Side-chain swaps in a minibinder against acetylglutamate kinase

The site on Thalassotalea acetylglutamate kinase posed a mixed chemical problem. Its helices set hydrophobic side chains among polar ones, its glycine-rich loops exposed bare backbone, and acidic and basic groups lay close together. A binder had to cover the nonpolar surface while satisfying the polar groups it buried.

Target sequence: MNPLVIKIGGAIMENAAALDNLFSVLLTLQKDRGVVIVHGGGCIVDEHLSQAGFSSDKINGLRVSAKEHMPIISGALAGTVNKQLVAQANSKSINAVGLALHDGNMVHCKPADKELGQVGIPSPANADILNSLLSSKSAKSANMLPIICSIGQLADGQLVNVNADDAAVAISELIDGELLLLTDVAGVKGANGEYLTSLNQQDAKQLITDGIIAGGMIAKVNAAFAAANRLRRSIAVTSWKAPEQLLTLHHGELLGTRIEPNE

Starting binder, 84 residues: DDDDEDDEGLSPEQRENRQFMRRLRRQMEELGIEFDSDEAFAEQFWVAMRLAGGDFDPDDADDEEWAAFYERAARKLARRLQAQ

Modelled complex:
Amino acid sequence: MNPLVIKIGGAIMENAAALDNLFSVLLTLQKDRGVVIVHGGGCIVDEHLSQAGFSSDKINGLRVSAKEHMPIISGALAGTVNKQLVAQANSKSINAVGLALHDGNMVHCKPADKELGQVGIPSPANADILNSLLSSKSAKSANMLPIICSIGQLADGQLVNVNADDAAVAISELIDGELLLLTDVAGVKGANGEYLTSLNQQDAKQLITDGIIAGGMIAKVNAAFAAANRLRRSIAVTSWKAPEQLLTLHHGELLGTRIEPNE
Amino acid sequence: DDDDEDDEGLSPEQRENRQFMRRLRRQMEELGIEFDSDEAFAEQFWVAMRLAGGDFDPDDADDEEWAAFYERAARKLARRLQAQ
Repeated sequence: MNPLVIKIGGAIMENAAALDNLFSVLLTLQKDRGVVIVHGGGCIVDEHLSQAGFSSDKINGLRVSAKEHMPIISGALAGTVNKQLVAQANSKSINAVGLALHDGNMVHCKPADKELGQVGIPSPANADILNSLLSSKSAKSANMLPIICSIGQLADGQLVNVNADDAAVAISELIDGELLLLTDVAGVKGANGEYLTSLNQQDAKQLITDGIIAGGMIAKVNAAFAAANRLRRSIAVTSWKAPEQLLTLHHGELLGTRIEPNE
Repeated sequence: DDDDEDDEGLSPEQRENRQFMRRLRRQMEELGIEFDSDEAFAEQFWVAMRLAGGDFDPDDADDEEWAAFYERAARKLARRLQAQ
């Protein structure tokens, strides 16, 4: 059974009960498949920048990851957020391991839009550390859960911030993982208000034009299709609010809305 | 009247959402970039969101943040099309 790569966002990281539930479910799933978490920084990055006396500058609504801010950004993501998730997973009897994208040379990054500063585009490179953590029977005792923050590096050693969905895709490509995007909704609603079991890109664009997919959901759906297209396989979008439903993935069953790639 | 037929069966929220997207389309048309339909705009806007992304995480964004992201995507699309 392919490994499961789970991307989590900031909302669940602010909800200790939901995280405890998620980790309890992952402990069960780990009996039959490898599991990896990928996460971004949520609101902690802006909070740490403010505490250090920097303004959290945005250009047209997007964060600028200035080079002089990177020690604080990477410390928040790879330190505070990542290690808090590790500690919480360990409290649920998981053997969690905190990593960044560039650890073990797993992922290489190239610069993204220079208007946004130190932001990178990730590419998979070396799977050895994840294969050892997920597959080793002698180490396994073996509720090992890699928890990967969305910090990477450029070829010259400079650290970059990485879009967390792109990070999850790169990790999924690296280990041939199935990708699950955990968000605040159980799936994507269609025109009749019911959650869709699957969605193709043309229908998604029509639902956006009709105002049925709206607000922040437009960006979530767009990111999900970019992920599915890059992986050339369907991915799942569902909620962190009822993580026991993830147990259906144990037998390869459908969960949430399945986002279909273009052919 | 037939003018209301496109909005028939939509909630007030859904009608407001369609108007937001049409406002973005109008802003680009004021710059001289025309679209054959709302669907044609949505197609180009879909691509533009990939160009504007950076480290933006839609799971972390509040209402003001994703609206600003969409406006950035529209501006990047306008710049790209004007440069051609």

All structures and binding outcomes here were predicted by computation, and none was measured. Each round altered the running best, initially the starting binder. Swapped residues belong to the binder, and the partners they touch belong to the target.

Round 1. Gln14Asp, Arg50Glu, Phe56Met and Arg75Glu were made together. Gln14 had grazed target residues 210–212, Arg50 and Arg75 had hydrogen-bonded to Asn222 and Asn60 respectively, and Phe56 had rested on Leu62. Compared with the running best, the set produced far looser predicted binding. No reliable pose emerged. The shift toward negative charge may have hurt, but no single swap could be blamed.

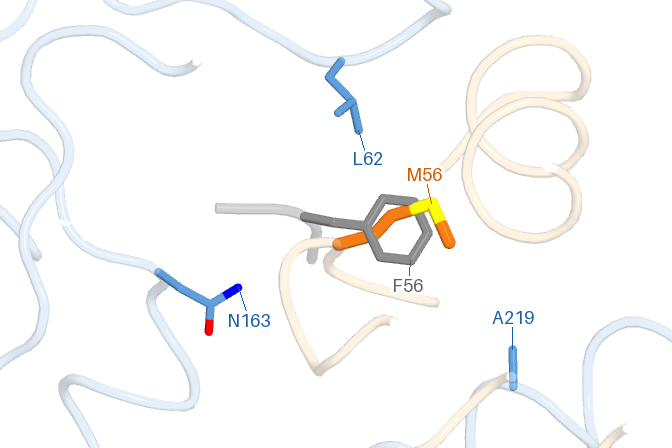
Phe56Met near target Leu62, Asn163 and Ala219, with the old side chain gray, the new one orange and target residues blue. Here and below, any dashes link polar atoms that lie close in one sampled model; only those that persist from model to model count as bonds in the text.

Round 2. Asp38Leu replaced a helix 3 residue that had only brushed Thr209. Its predicted affinity exceeded that of the running best, and the swap was kept. Leucine packed against Thr209, probably covering the threonine's methyl group without the cost of stripping water from a carboxylate.

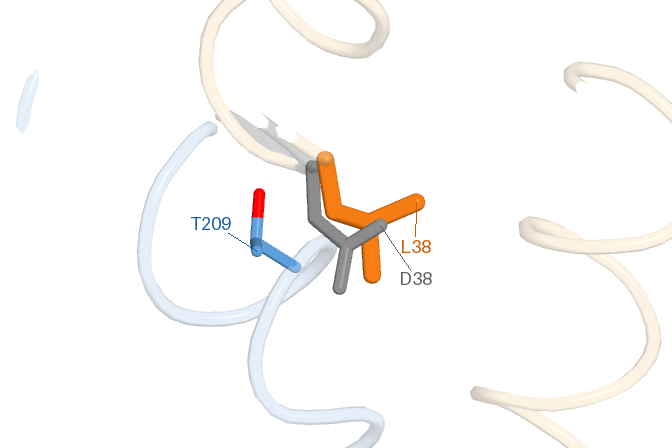
Asp38Leu beside target Thr209.

Round 3. Phe45Leu, Asp55Glu, Tyr70Trp and Lys76Arg were combined. Phe45 had lacked a steady partner, Asp55 had bound Arg63 and Asn161, Tyr70 had hydrogen-bonded to the Gly215 and Ala219 backbone, and Lys76 had paired with Asp113. Together they sharply lowered predicted affinity. Leu45 remained without a partner, Arg76 kept its salt bridge, and Glu55 exchanged Arg63 for Ser65 and Val119. Trp70 lost both backbone hydrogen bonds, a plausible cause that was not isolated.

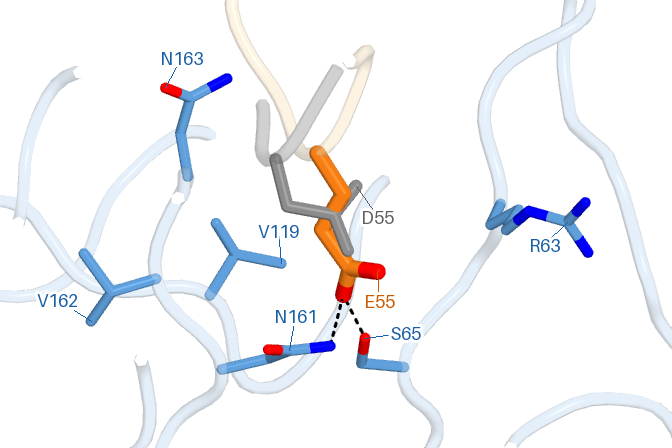
Asp55Glu near target Arg63, Ser65, Val119 and Asn161.

Round 4. Trp46Phe changed a helix 3 residue that had hydrogen-bonded to Gln201 and lain against Lys205, Ile208, Val221, Asn222 and Phe225. With this swap, predicted binding weakened greatly. Phenylalanine kept the packing partners but could not hydrogen-bond to Gln201, and binder Arg50 lost its bond to Asn222. In these surroundings, the smaller ring may have filled the site too loosely.

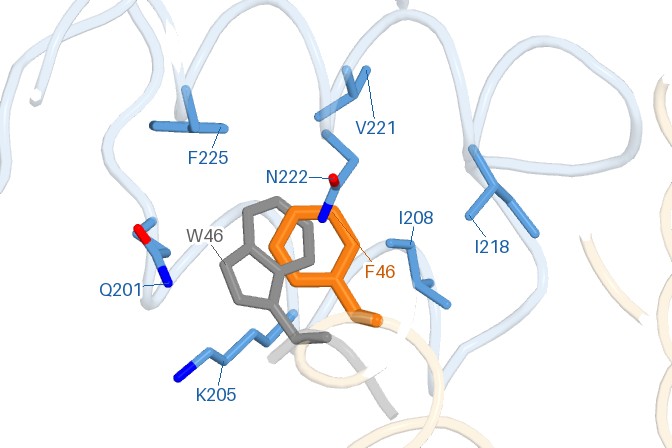
Trp46Phe among target Gln201, Ile208, Val221 and Phe225.

Round 5. Arg18Pro altered helix 2, where arginine had hydrogen-bonded to the Thr209 backbone and leaned on Asp210. Relative to the running best, it produced much looser predicted binding. The variant had no dependable pose. Proline lacks both arginine's reach and a backbone NH, so it probably disturbed the helix as well as the contact.

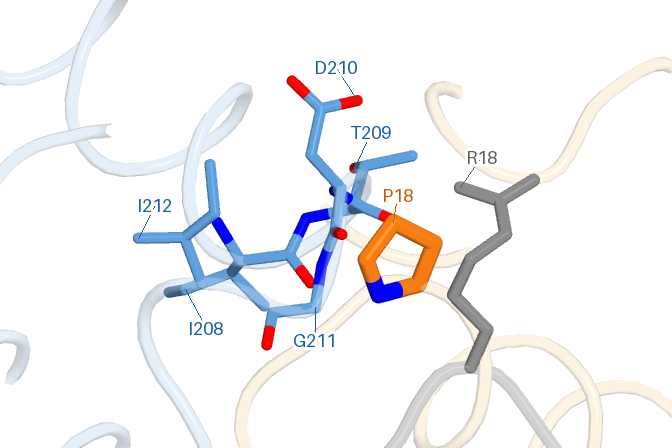
Arg18Pro, laid onto the earlier design's pose, near target Thr209 and Asp210.

Round 6. Arg50Met replaced the helix 3 arginine that had hydrogen-bonded to Asn222 and touched Ala226. The affinity predicted for it trailed that of the running best. Met50 packed against Phe225 and Ala226 but bonded to Asn222 only through its backbone. Extra nonpolar contact apparently did not replace a flexible, polar side chain.

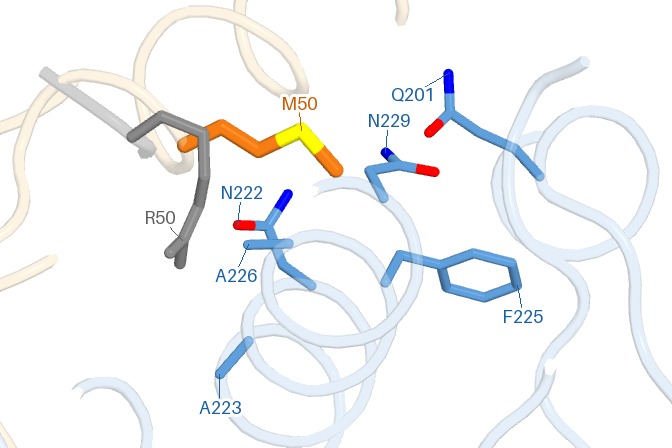
Arg50Met near target Asn222, Phe225 and Ala226.

Round 7. Gln14Leu changed a helix 2 residue in faint contact with Asp210, Gly211 and Ile212. It left predicted affinity essentially unchanged and was not kept. Leucine settled against Ile212, but this contact was perhaps too peripheral to matter.

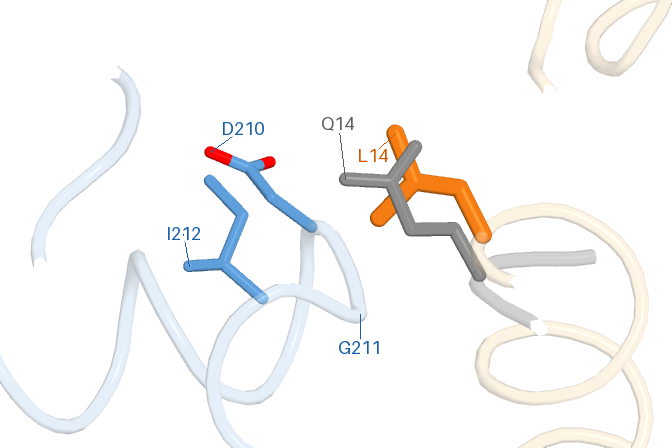
Gln14Leu beside target Asp210, Gly211 and Ile212.

Round 8. Asn17Tyr enlarged a helix 2 residue that had hydrogen-bonded to the Gly211 backbone and touched Ala214. With tyrosine, predicted binding weakened. The ring reached Ile208, Thr209 and Ile218, but the hydrogen bond vanished, as did the target contacts of binder Arg18 and Leu38. Its bulk probably shifted the neighboring side chains off the target.

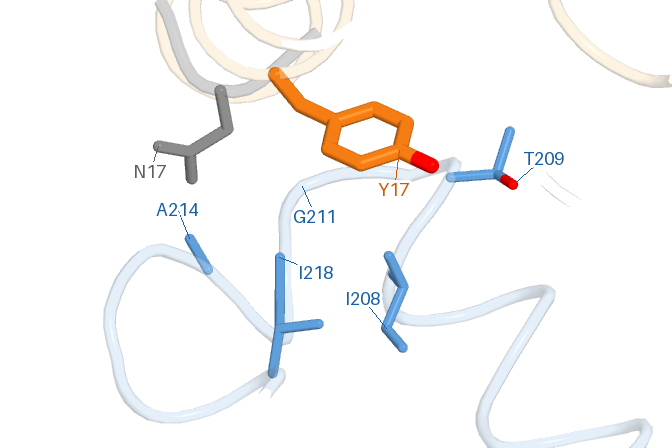
Asn17Tyr near target Ile208, Thr209, Gly211 and Ile218.

Round 9. Arg75Val shortened a helix 4 residue that had hydrogen-bonded to Asn60. Compared with the running best, it produced roughly equivalent predicted binding and was set aside. Valine found no lasting partner, while binder Arg79 gained a salt bridge to Glu115. The Asn60 bond was apparently dispensable or compensated.

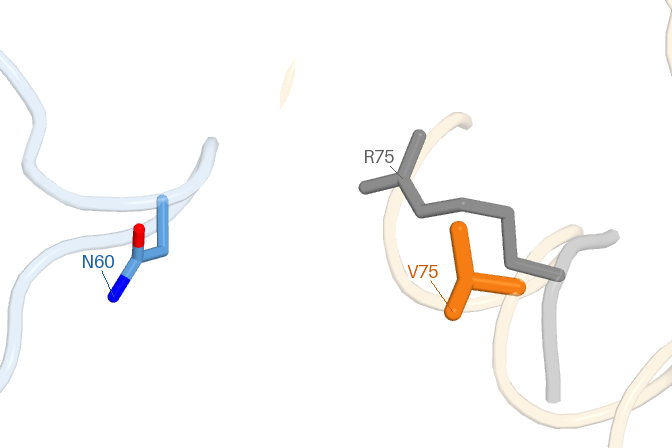
Arg75Val near target Asn60.

Round 10. Met21Lys changed a helix 2 residue that had lightly touched Ile208. The predicted affinity fell far below that of the running best. No trustworthy pose was obtained. A charge beside this hydrophobic target residue would probably have been costly to bury.

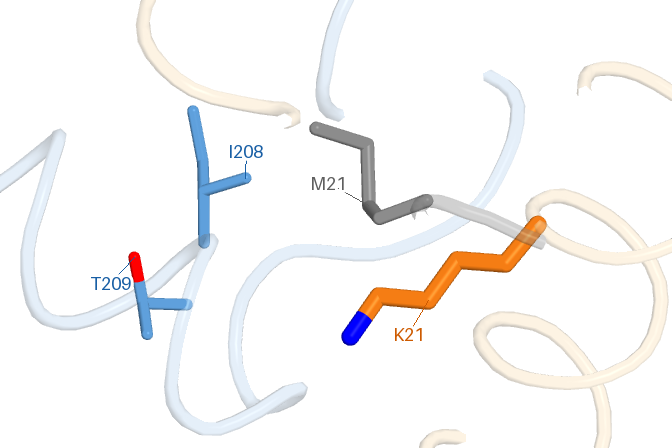
Met21Lys near target Ile208 and Thr209.

Round 11. Asn17Glu, Ala42Ile, Asp55His and Ala68Met were introduced together. Asn17 had bonded to Gly211, Ala42 had skimmed Thr209, Asp55 had engaged Arg63 and Asn161, and Ala68 had lain against Gly61. The combination greatly lowered predicted affinity. Without a credible pose, crowding by the larger side chains could not be separated from lost polar contacts.

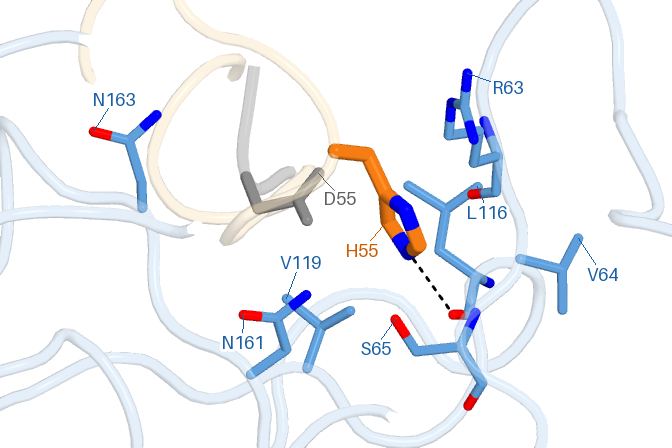
Asp55His near target Arg63, Ser65 and Asn161.

Round 12. Met49Gln replaced a helix 3 side chain that had rested on Ile218 and Asn222. With glutamine, predicted binding weakened severely. The pose became uncertain. Since the two side chains are similar in length, the likely cause was a polar amide facing Ile218.

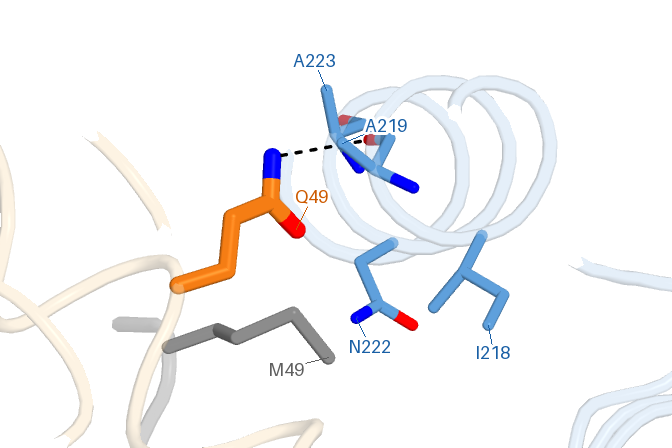
Met49Gln near target Ile218 and Asn222.

Round 13. Arg50Trp again changed the residue contacting Asn222 and Ala226. Against the running best, it produced far looser predicted binding. No convincing pose remained. As with methionine, a nonpolar replacement seemed unsuitable, and the rigid indole may also have crowded the target helix.

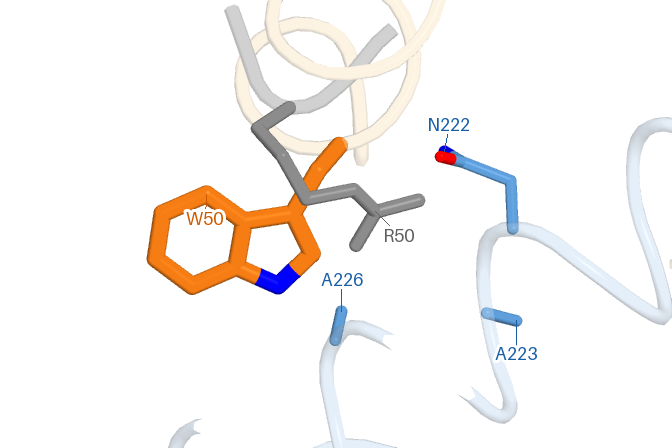
Arg50Trp beside target Asn222, Ala223 and Ala226.

Round 14. Phe56Ser altered a loop residue whose ring had covered Leu62 and whose backbone had bonded to Asn163. Its predicted affinity trailed that of the running best. Serine merely grazed Arg63 and Asn163, and neighboring binder Asp55 lost its salt bridge to Arg63. The ring had probably helped seat the loop.

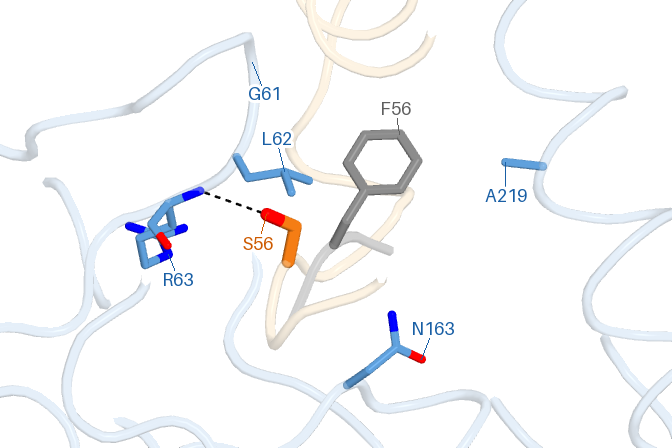
Phe56Ser near target Leu62, Arg63 and Asn163.

Round 15. Tyr70Glu replaced the helix 4 tyrosine that had packed against Ile218 and hydrogen-bonded to the Gly215 and Ala219 backbone. It lowered predicted affinity drastically. The variant could not be placed with confidence. Glutamate, like tryptophan earlier, lacked the phenolic hydroxyl, which suggested that this backbone suited a ring tipped with a group able to both donate and accept hydrogen bonds.

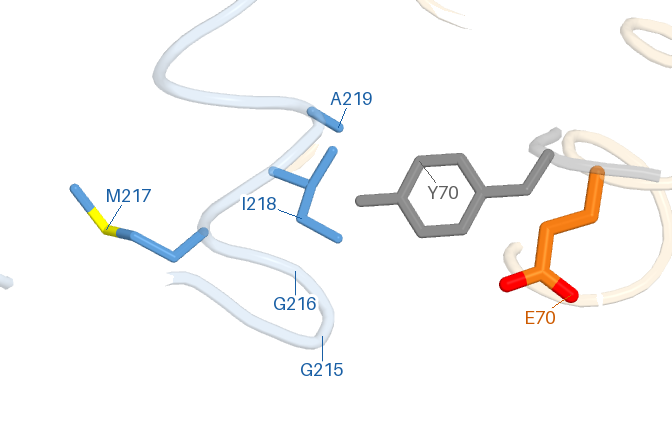
Tyr70Glu near target Gly215, Ile218 and Ala219.

Round 16. Ala42Val enlarged a helix 3 residue that had scarcely reached Thr209. With valine, predicted binding improved, and this design became the running best. Val42 packed against Lys205, Ile208 and Thr209, while binder Trp46 gained contact with Ala204. The added methyl groups probably filled a small gap between the helices.

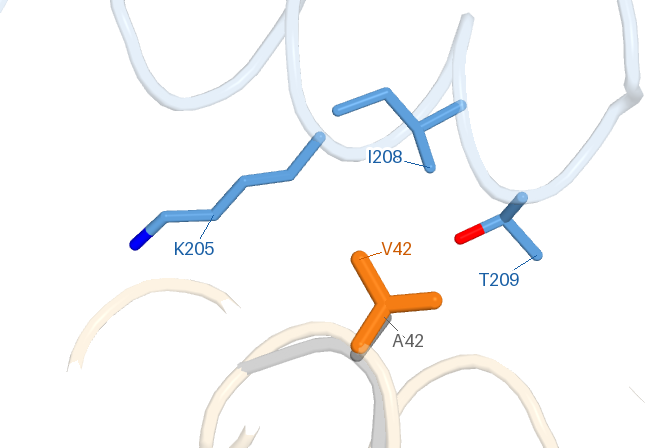
Ala42Val beside target Lys205, Ile208 and Thr209.

Round 17. Met21Leu, Trp46Phe, Gly53Lys and Trp66Phe were combined. Met21 by then rested on Ile208, Trp46 occupied its site between Gln201 and Phe225, Gly53 had grazed Leu116, and Trp66 had covered Gly216. Compared with the running best, the set produced tighter predicted binding, and all four were kept. Leu21 retained Ile208, Lys53 formed a salt bridge with Asp166, and Phe66 added contact with Ala219. Phe46 again lacked the Gln201 hydrogen bond, and binder Arg50 again lost its bond to Asn222. The new contacts, or nearby binder Val42, may have offset the penalty seen in round 4, but no swap could be credited individually.

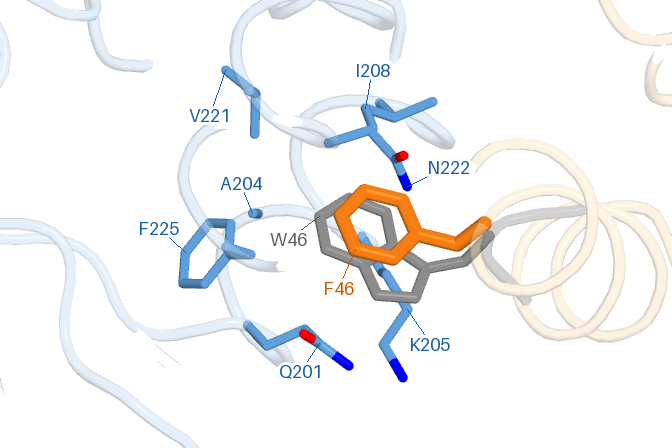
Trp46Phe among target Gln201, Lys205, Ile208 and Phe225.

The design from round 17 was the best overall, with a confidently modelled interface and far stronger predicted binding than the start. It carried Met21Leu, Asp38Leu, Ala42Val, Trp46Phe, Gly53Lys and Trp66Phe.

Final binder: DDDDEDDEGLSPEQRENRQFLRRLRRQMEELGIEFDSLEAFVEQFFVAMRLAKGDFDPDDADDEEFAAFYERAARKLARRLQAQ

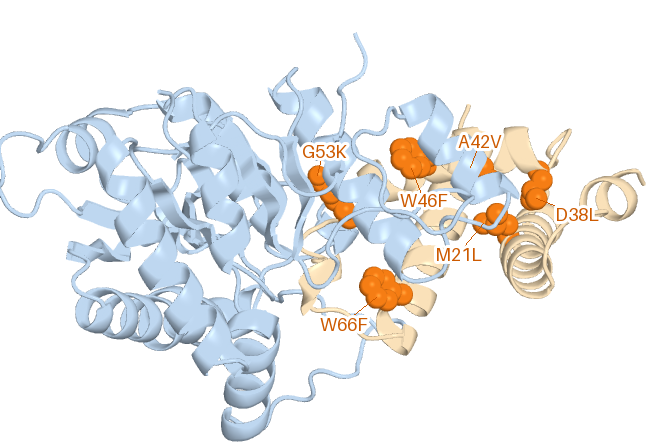
The whole final complex, with the target pale blue, the binder pale orange and side chains that differ from the start as orange spheres.

The predictions favored nonpolar coverage of target Ile208, Thr209 and Ile218 by moderately sized side chains: leucine at binder position 38, valine at 42, methionine at 49, and methionine or leucine at 21. Aromatic rings suited position 56, over target Leu62, and position 46, where tryptophan was the safer choice and phenylalanine succeeded only alongside other swaps. Binder Asn17, Arg18 and Tyr70 were favored as partners for the target backbone, and arginine outperformed its replacements at 50. Binder Lys53 opposite target Asp166 was promising but never tested alone, while positions 14 and 75 each tolerated a nonpolar swap without gain. The predictions argued against charge at 21 or 70, a polar amide at 49, proline at 18, a small side chain at 56, and bulky rings at 17 or 50.